Reworking an antibody Fv against an archaeal cofactor-biosynthesis domain

Target, a dinitrogenase iron-molybdenum cofactor biosynthesis domain-containing protein from a Hadesarchaea archaeon: MRRERRRYIVVRFEHGGIVKRVGERSGCEVSVVRELQPDGLVLGCRHTDLPKVREALKELGVEVLGVSGTIRKAVRKFWSGNAGK
Starting design, an antibody Fv with its heavy and light variable domains: VH: DVQLQESGPSLVKPSQTLSLTCSVTGDSVTRRGWSWIRKFPGNRLEYMGYVLRSGSTYYNPSLKSRISITRDTSKNQYYLDLNSVTTEDTATYYCANSILSYWGQGTLVTVSA VL: DIVLTQSPATLSVTPGNSVSLSCRASQSILINLHWYQQKSHESPRLLIKFASSLASGIPSRFSGSGSGTDFTLSINSVETEDFGMYFCQQNYDDNTTFGGGTKLEIK

The predicted pose of the binder on its target:
């Protein structure tokens, strides 16, 4: 079985409805893969879905801090570096 | 850490506007989204709405047109206004952050003639 | 609206025994379900985030499981301080809703 490569999107989590609305607006499967303190999430999607998911997040006004191919790199680059924000 | 405290009247007459204040300490009111929740007699909880860091708001459709949530950065406070109250609005009102991880102590508001 | 149905309405337990509380959603909410405890004269306290993640400062005797529509809060070896109301809450859609609650009381 071939595995689809994934992308991990760090977002600010300020309100409910993000996962549902991103899924509906993008037509793509989007998952919560990690919770970040105090108010962040890491969302996961297939790398081929990333453009649709990013556009959906933009249209919904969700703050995207960054995208990476691994969860560890996503958190290190886009969450840990924003300490005291 | 973050602390939230509700203040305002405990008794409001029908048809009036219920106005409550949430005082935020330990964080800036502009650094998070903030919300109001109420608990009716009988232990039913209702999420009323929120204001985000951007100033954008969301209101529960059941309260649409009657509710307003606003902020005052100089006082580090945010507010609930609920218009045209009836006895059905009697509840304990809580302030909280928008993702409900920090809660105030709650304040009972009775709507009675 | 997404309706959350909690059962049982009241659960009587002898301290030291384990219990499970149920929350069922009217449609799939994936893992966007959170659990709160509210003791008498206190505000709600977050216990579990995203179905199964223990909130900071919460004892490990609390755990959560489930996804989609069926969710469970488990308390292993109930302590006397655990009595009170337990609510589930979903934030899958914009209109956040709560379950009706389960009262945990001493048997």
């Amino acid at each position: 079985m071939r595995r689809e490569r994934r992308r991990y999107i760090v977002v600010r989590f300020e309100h409910g409805g993000i996962v549902k609305r991103v899924g509906e607006r993008s037509g793509c499967e989007v998952s919560v893969v990690r919770e970040l303190q105090p108010d962040g999430l890491v969302l996961g999607c297939r790398h081929t879905d990333l453009p649709k998911v990013r556009e959906a997040l933009k249209e919904l006004g969700v703050e995207v801090l960054g995208v990476s191919g691994t969860i560890r790199k996503a958190v290190r680059k886009f969450w840990s570096g924003n300490a005291g924000k | 850490d973050v602390q939230l405290q509700e203040s305002g009247p405990s008794l409001v007459k029908p048809s009036q506007t219920l106005s409550l204040t949430c005082s935020v300490t330990g964080d800036s009111v502009t650094r998070r989204g903030w919300s109001w929740i109420r608990k009716f007699p009988g232990n039913r909880l209702e999420y009323m709405g929120y204001v985000l860091r951007s100033g954008s708001t969301y209101y529960n459709p059941s309260l649409k047109s009657r509710i307003s949530i606003t902020r005052d950065t100089s006082k580090n406070q945010y507010y609930l206004d609920l218009n045209s109250v009836t006895t059905e609005d009697t509840a304990t009102y809580y302030c909280a952050n928008s993702i409900l991880s920090y809660w105030g102590q709650g304040t009972l508001v009775t709507v009675s003639a | 609206d997404i309706v959350l149905t909690q059962s049982p309405a009241t659960l009587s337990v002898t301290p030291g025994n384990s219990v499970s509380l149920s929350c069922r959603a009217s449609q799939s909410i994936l893992i966007n379900l959170h659990w709160y405890q509210q003791k008498s004269h206190e505000s709600p306290r977050l216990l579990i985030k995203f179905a199964s993640s223990l909130a900071s400062g919460i004892p490990s005797r609390f755990s959560g499981s489930g996804s989609g529509t069926d969710f469970t809060l488990s308390i292993n070896s109930v302590e006397t301080e655990d009595f009170g109301m337990y609510f589930c809450q979903q934030n899958y859609d914009d209109n956040t809703t709560f379950g009706g609650g389960t009262k945990l009381e001493i048997k």

The site is a patch of the target made of strand residues Arg12 and Phe13, the Glu14-His15 turn, a helix running from Gly16 to Arg21, and the stretch from Glu29 to Leu41. It mixes acidic residues (Glu14, Glu35, Asp39) with basic ones (Lys20, Arg21) and some greasy surface. Binder residues are always called heavy or light here, and numbering simply runs along each chain. Every structure and every outcome below is computed by a model, not measured at the bench. Each round tests its swap on the incumbent, the best design so far.

1. Problem: Light Asp94 sits in CDR-L3. What happens if its charge is reversed with light Asp94Arg? Solution: Predicted affinity decreases, and the incumbent stays. Light Asp94 forms a salt bridge with the target's Arg21; light Arg94 sits against that same residue with a matching positive charge. The pose shifts, and heavy Ile99 loses its packing on the target's Phe13 and Glu14. Like charges meeting is the likely cause.

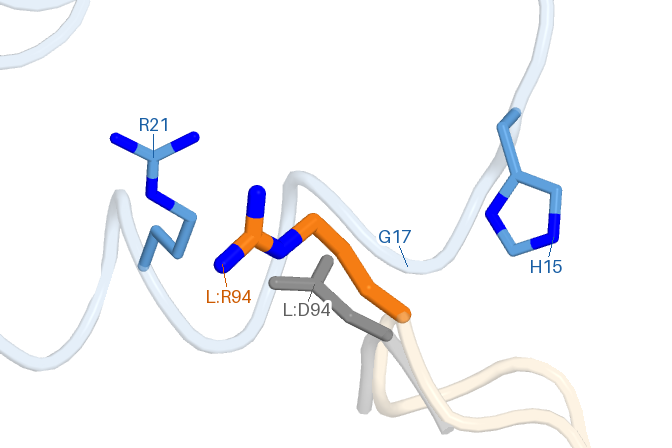
Light Asp94Arg, with the old side chain gray, the new one orange and the target's His15, Gly17 and Arg21 blue. Each close-up shows one of several predicted models, with close polar atoms joined by dashes; the text goes by what most predictions agree on, which may be fewer bonds.

2. Problem: Heavy Gly33, in CDR-H1, has no side chain. Can the site take a long, charged one, heavy Gly33Arg? Solution: The modelled interface deteriorates sharply, so the incumbent stays. The glycine only grazes the target's Glu14, while the arginine variant gives no pose the model trusts. Probably there is too little room for so large a side chain.

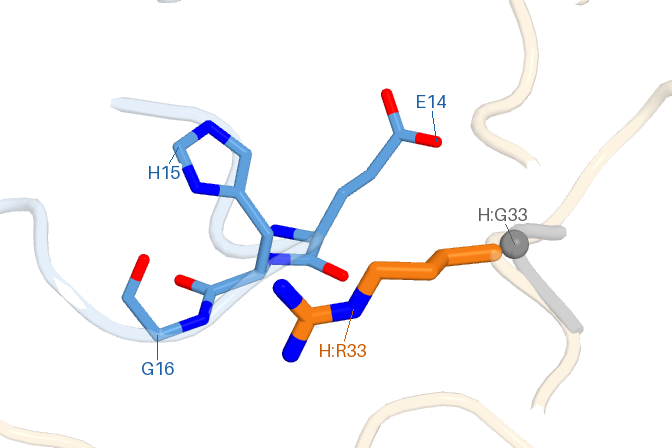
Heavy Gly33Arg laid onto the earlier pose, near the target's Glu14, His15 and Gly16.

3. Problem: In CDR-H2, does heavy Tyr50 need its aromatic ring, or will heavy Tyr50Leu do? Solution: Predicted affinity holds level, and the incumbent is kept. Heavy Tyr50 packs against the target's His15, and leucine makes only light contact there. Heavy Tyr58 now packs on His15 instead, and heavy Arg32 gains a salt bridge with the target's Asp39, which may make up for the loss.

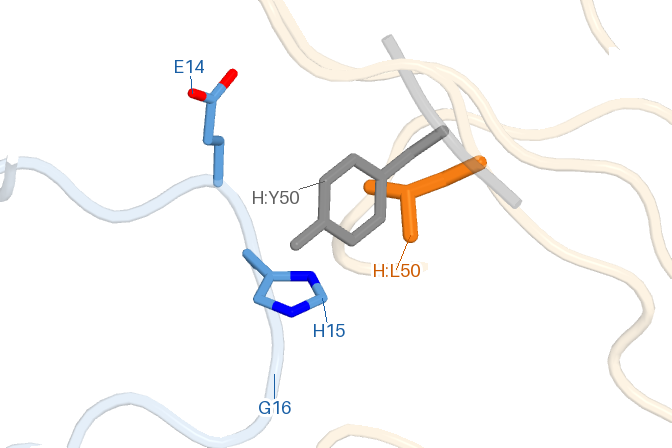
Heavy Tyr50Leu, with the target's Glu14, His15 and Gly16.

4. Problem: Two CDR3 loops change together in heavy Ser98Pro + light Asp94Tyr. Does the site accept a rigid proline and a neutral ring? Solution: The pair is predicted to diminish binding severely, and the incumbent stays. Heavy Ser98 had hydrogen-bonded to the backbone of the target's Glu14, and light Asp94 had its salt bridge with Arg21. Neither replacement has a trustworthy pose. Both swaps give up a polar contact, but the round cannot say which one does the damage.

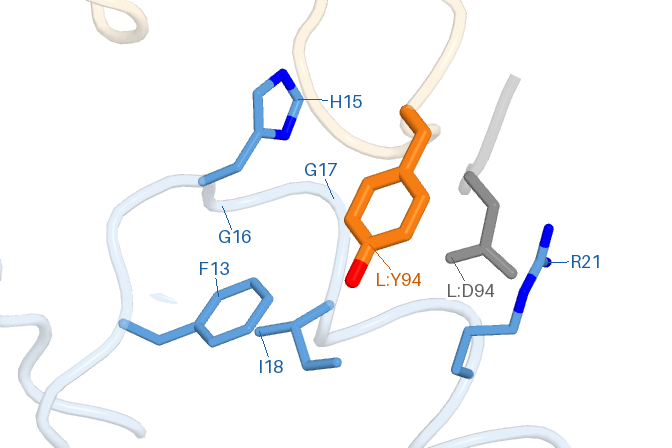
Light Asp94Tyr, with target residues including Phe13, His15, Gly17 and Arg21.

5. Problem: Light Ser53Thr adds a single methyl group in CDR-L2. Does so small a change register? Solution: It does: predicted affinity decreases, and the incumbent stays. Light Ser53 lightly touches the target's Glu35, and threonine touches Glu35 and Gln37 just as lightly. These contacts do not explain the drop.

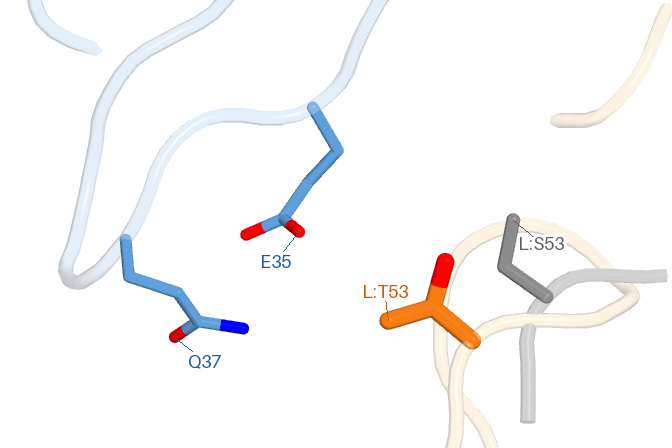
Light Ser53Thr, with the target's Glu35 and Gln37.

6. Problem: Back at CDR-H1, what does a much smaller side chain do in heavy Gly33Ser? Solution: The modelled interface deteriorates, leaving the incumbent in place. Serine does gain a hydrogen bond to the target's Glu14. Yet heavy Ile99 stops packing on Glu14, and light Asp94 stops packing on Arg21. Even a small side chain here may disturb its neighbours.

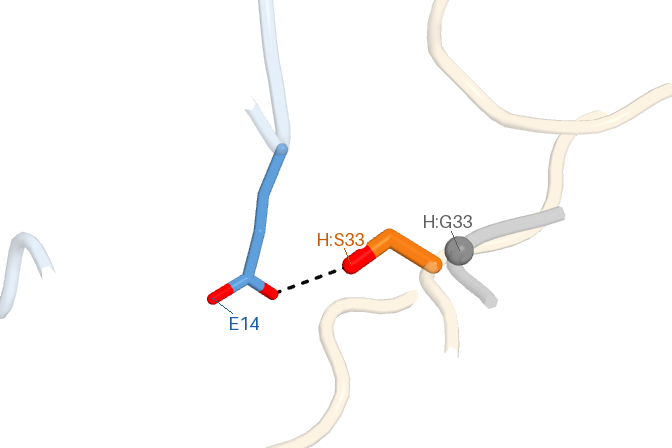
Heavy Gly33Ser, with the target's Glu14.

7. Problem: Heavy Ile99, in CDR-H3, is greasy. What if it turns basic while light Asp94 does too, in heavy Ile99Arg + light Asp94Arg? Solution: Predicted affinity increases, and this pair becomes the incumbent. Heavy Ile99 packed on the target's Phe13 and Glu14. Heavy Arg99 hydrogen-bonds to the backbones of Glu14, Leu36 and Gly40 and packs on Glu14 and Glu35, acidic residues that suit a positive charge. Light Arg94 still faces the target's Arg21, like against like. That light swap did poorly alone, so the heavy one probably matters, though it was never tested by itself.

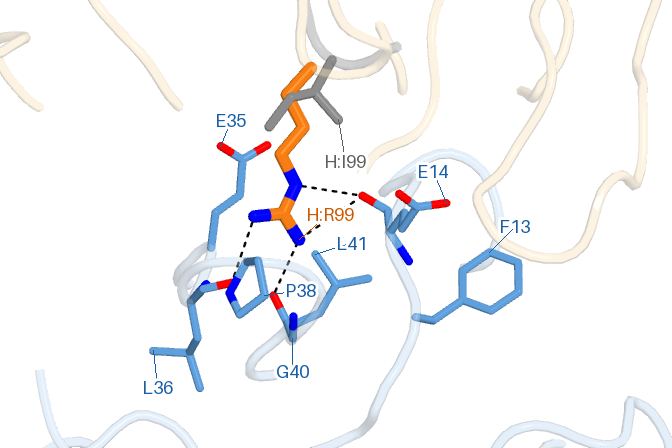
Heavy Ile99Arg, with target residues including Phe13, Glu14, Glu35, Leu36 and Gly40.

8. Problem: Light Leu30 lies in CDR-L1. Would a polar side chain, light Leu30Gln, serve better? Solution: The modelled interface improves, and light Gln30 is carried forward. Leucine packed on the target's Glu29 and Ser31. Glutamine keeps Ser31 and adds a hydrogen bond to the backbone of Val30, a polar partner that leucine's side chain could not use. That is the likely gain.

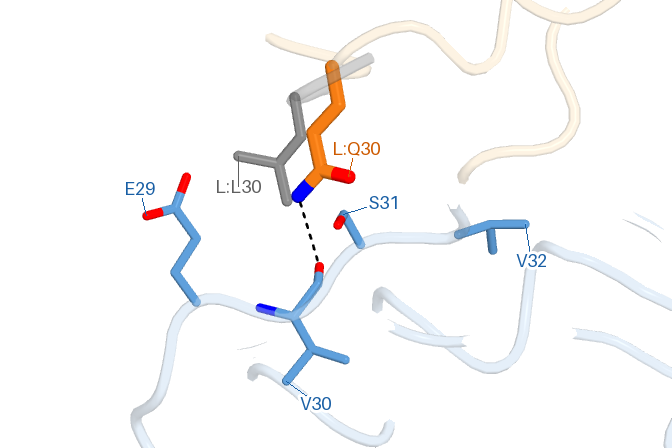
Light Leu30Gln, with the target's Glu29, Val30, Ser31 and Val32.

9. Problem: CDR-L3 changes twice in light Tyr92Trp + light Arg94His. Do a bigger ring and a milder base help? Solution: Together they are predicted to diminish binding, and the incumbent remains. Tryptophan packs on the target's Val19 and Lys20, as tyrosine did. Histidine replaces a like-charge clash with a hydrogen bond to Arg21. On paper nothing is lost, so the contacts do not explain the result, and the two swaps cannot be separated.

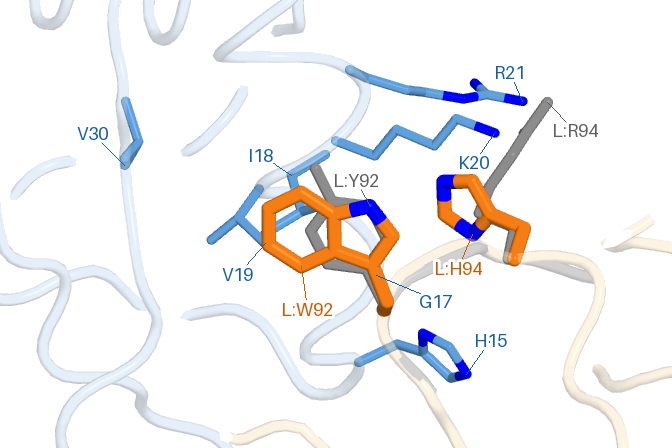
Light Tyr92Trp + light Arg94His, with target residues including Val19, Lys20 and Arg21.

10. Problem: Does heavy Ser98, in CDR-H3, need its hydroxyl, or is heavy Ser98Ala enough? Solution: Predicted affinity is essentially unchanged, and the incumbent is kept. In this pose the serine only brushes the target's Glu14 and His15, and alanine still brushes His15. With so little contact at stake, a small effect is unsurprising.

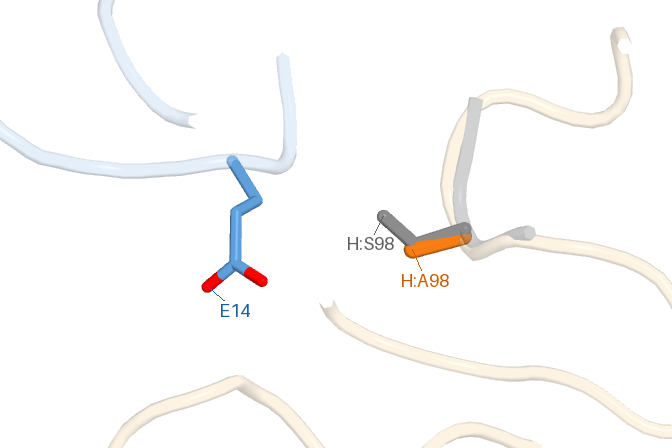
Heavy Ser98Ala, with the target's Glu14.

11. Problem: What does a negative charge do in CDR-L1, with light Asn32Glu? Solution: The prediction barely moves, so the incumbent stays. Asparagine lightly touches the target's Gly16, Val19 and Val32; glutamate packs on Val32, a greasy partner that gives its charge nothing to pair with. Elsewhere, heavy Arg53 gains a salt bridge with the target's Glu14 while heavy Gly33 loses its backbone hydrogen bond there, so gains and losses may offset.

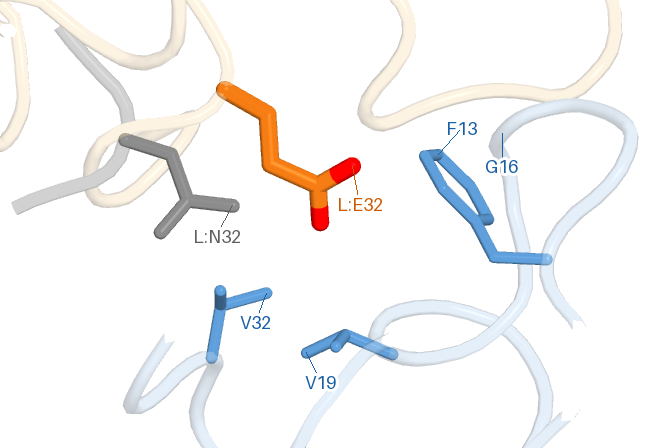
Light Asn32Glu, with the target's Phe13, Gly16, Val19 and Val32.

12. Problem: Can heavy Gly33Leu + heavy Arg53Asn trade charge for greasy contact? Solution: Predicted affinity decreases, and the incumbent holds. Heavy Leu33 keeps the backbone hydrogen bond to the target's Glu14 and packs on His15. Heavy Arg53 had a salt bridge with Asp39 and a backbone hydrogen bond to Glu14; asparagine finds no steady partner. The lost charge pairing is a plausible cause, but the swaps came together.

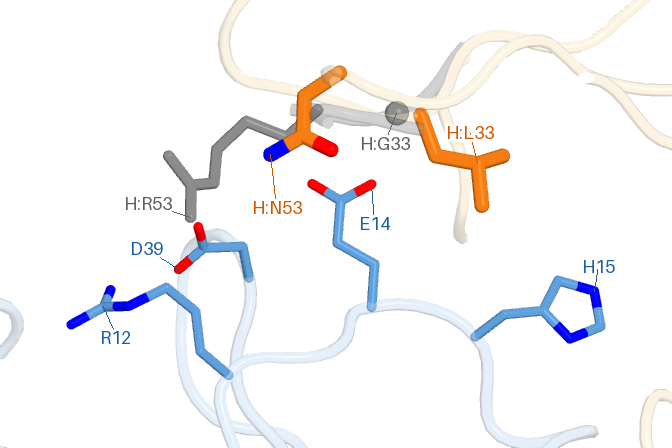
Heavy Gly33Leu + heavy Arg53Asn, with the target's Arg12, Glu14, His15 and Asp39.

13. Problem: Must heavy 99 be charged? Heavy Arg99Gln keeps it polar but neutral and shorter. Solution: The modelled interface deteriorates, and arginine remains. It had a salt bridge with the target's Glu35 and hydrogen bonds to the backbones of Glu14, Leu36, Pro38 and Gly40. Glutamine keeps Leu36, adds Gln37 and still packs on Glu35, but loses the rest. A smaller side chain probably covers too little of this surface.

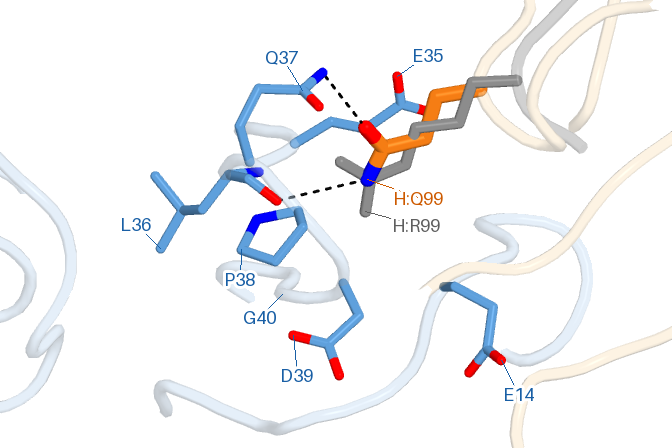
Heavy Arg99Gln, with target residues including Glu14, Glu35, Leu36 and Gln37.

14. Problem: Light Tyr92 has a basic neighbour in the target's Lys20. Would an acid, light Tyr92Glu, exploit it? Solution: It is predicted to diminish binding, so tyrosine stays. The ring packs on the target's Val19 and Lys20. Glutamate keeps only Val19 and forms no salt bridge with Lys20. Losing the broad aromatic surface likely costs more than the charge returns.

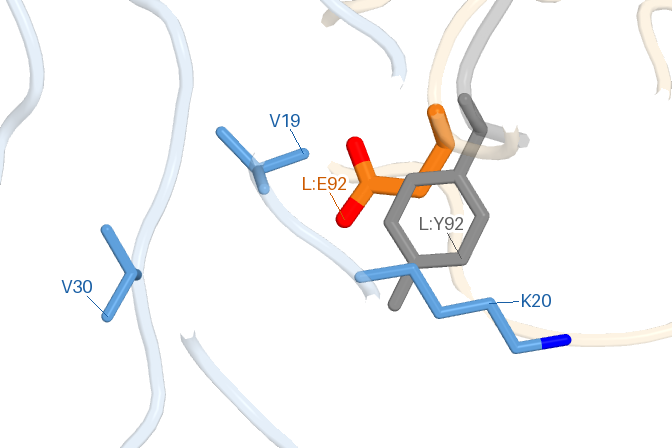
Light Tyr92Glu, with the target's Val19, Lys20 and Val30.

15. Problem: Heavy Leu52Val trims a greasy side chain in CDR-H2. Is the full length needed? Solution: Apparently not: predicted affinity stays flat, and the incumbent is retained. Leucine packs on the target's Phe13 and Glu14, and valine keeps Glu14 only. Remaining greasy contact, with new ones elsewhere such as light Lys49's salt bridge to Glu35, may cover the difference.

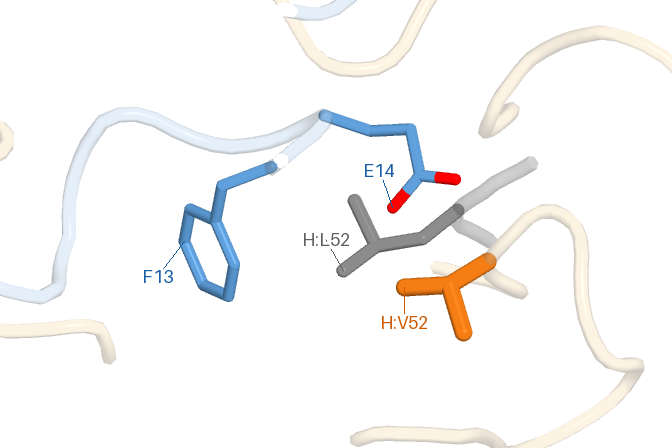
Heavy Leu52Val, with the target's Phe13 and Glu14.

16. Problem: In CDR-L3, can light Asp93Thr do without the acid? Solution: Predicted affinity decreases, and aspartate stays. It packs on the target's Lys20 and forms a salt bridge with it. Threonine still packs there but has no charge to offer, which likely accounts for the loss.

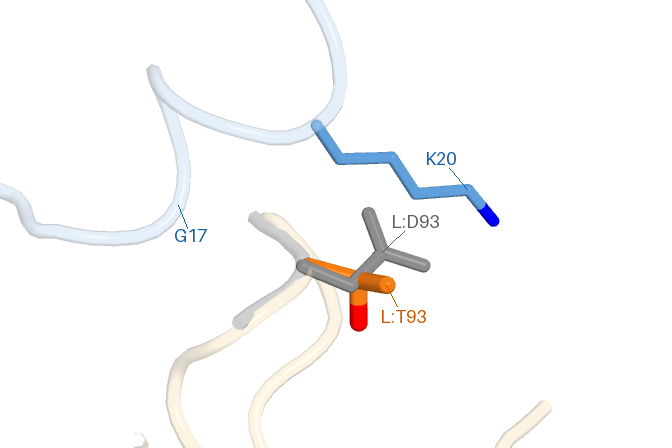
Light Asp93Thr, with the target's Gly17 and Lys20.

17. Problem: Heavy 99 again: what does a large aromatic side chain do in heavy Arg99Tyr? Solution: The modelled interface improves, and tyrosine joins the incumbent. Arginine's salt bridge with the target's Glu35 goes. In return, heavy Tyr99 packs on Glu14, Glu35, Gln37, Asp39 and Leu41, and hydrogen-bonds to the backbones of Phe13, Leu36 and Gly40. A ring with a polar end seems to suit this mixed surface better than charge does.

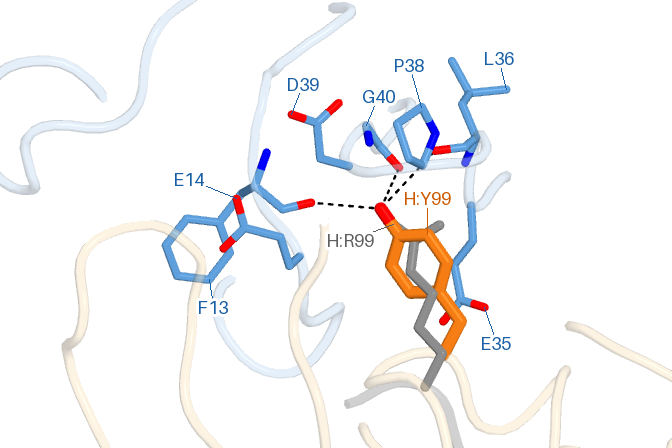
Heavy Arg99Tyr, with target residues including Phe13, Glu14, Glu35, Leu36 and Gly40.

18. Problem: How much do two side chains matter when both are cut back, in heavy Leu52Gly + light Asn91Ser? Solution: Predicted affinity decreases, and the incumbent stays. Heavy Leu52 packed on the target's Phe13 and Glu14; glycine hardly meets Glu14. Light Ser91 keeps the backbone pairing with Gly17 but loses asparagine's hydrogen bond to Glu35. Either loss could contribute, and the round does not divide them.

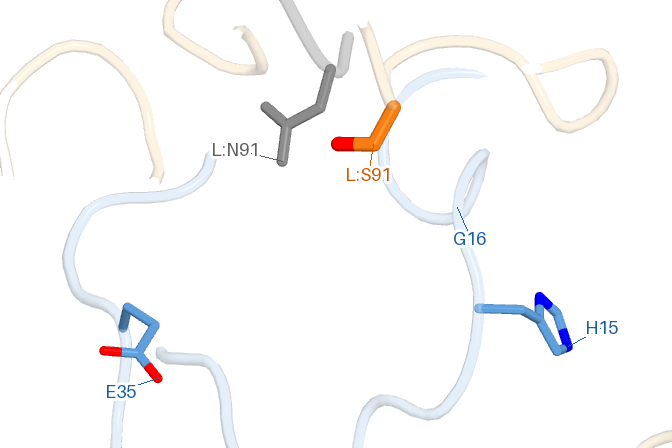
Light Asn91Ser, with the target's His15, Gly16 and Glu35.

The overall best is therefore the design from round 17, which carries heavy Ile99Tyr + light Leu30Gln + light Asp94Arg relative to the start and has a far higher predicted affinity: VH: DVQLQESGPSLVKPSQTLSLTCSVTGDSVTRRGWSWIRKFPGNRLEYMGYVLRSGSTYYNPSLKSRISITRDTSKNQYYLDLNSVTTEDTATYYCANSYLSYWGQGTLVTVSA VL: DIVLTQSPATLSVTPGNSVSLSCRASQSIQINLHWYQQKSHESPRLLIKFASSLASGIPSRFSGSGSGTDFTLSINSVETEDFGMYFCQQNYDRNTTFGGGTKLEIK

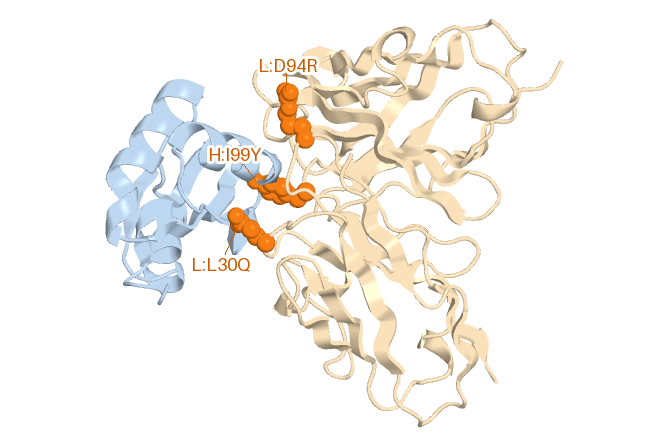
The whole final complex, target pale blue and binder pale orange, with the side chains that differ from the start as orange spheres.

What does this target want from a binder? The predictions favor a large side chain at heavy 99 that can both pack and hydrogen-bond: tyrosine comes out ahead of arginine, and arginine ahead of the shorter glutamine. At light 30 they favor a polar side chain that reaches the backbone of the target's Val30. Light 93 should stay acidic to pair with the target's Lys20, and light 92 seems to want its tyrosine, since glutamate does worse.

Heavy 33 is best left as glycine; serine and arginine both lower the prediction, and leucine does no better in a pair. Heavy 53 probably benefits from arginine near the target's Glu14 and Asp39, though its only test was a joint one. Heavy 52 tolerates a trim to valine, while glycine appears only in a losing pair. Heavy 50 and light 32 look forgiving, as does heavy 98 toward alanine. Light 94 remains open: arginine hurts alone, yet is carried in the best design despite facing the target's Arg21. In general, avoid crowding heavy 33 or giving up a salt bridge without new contacts to replace it.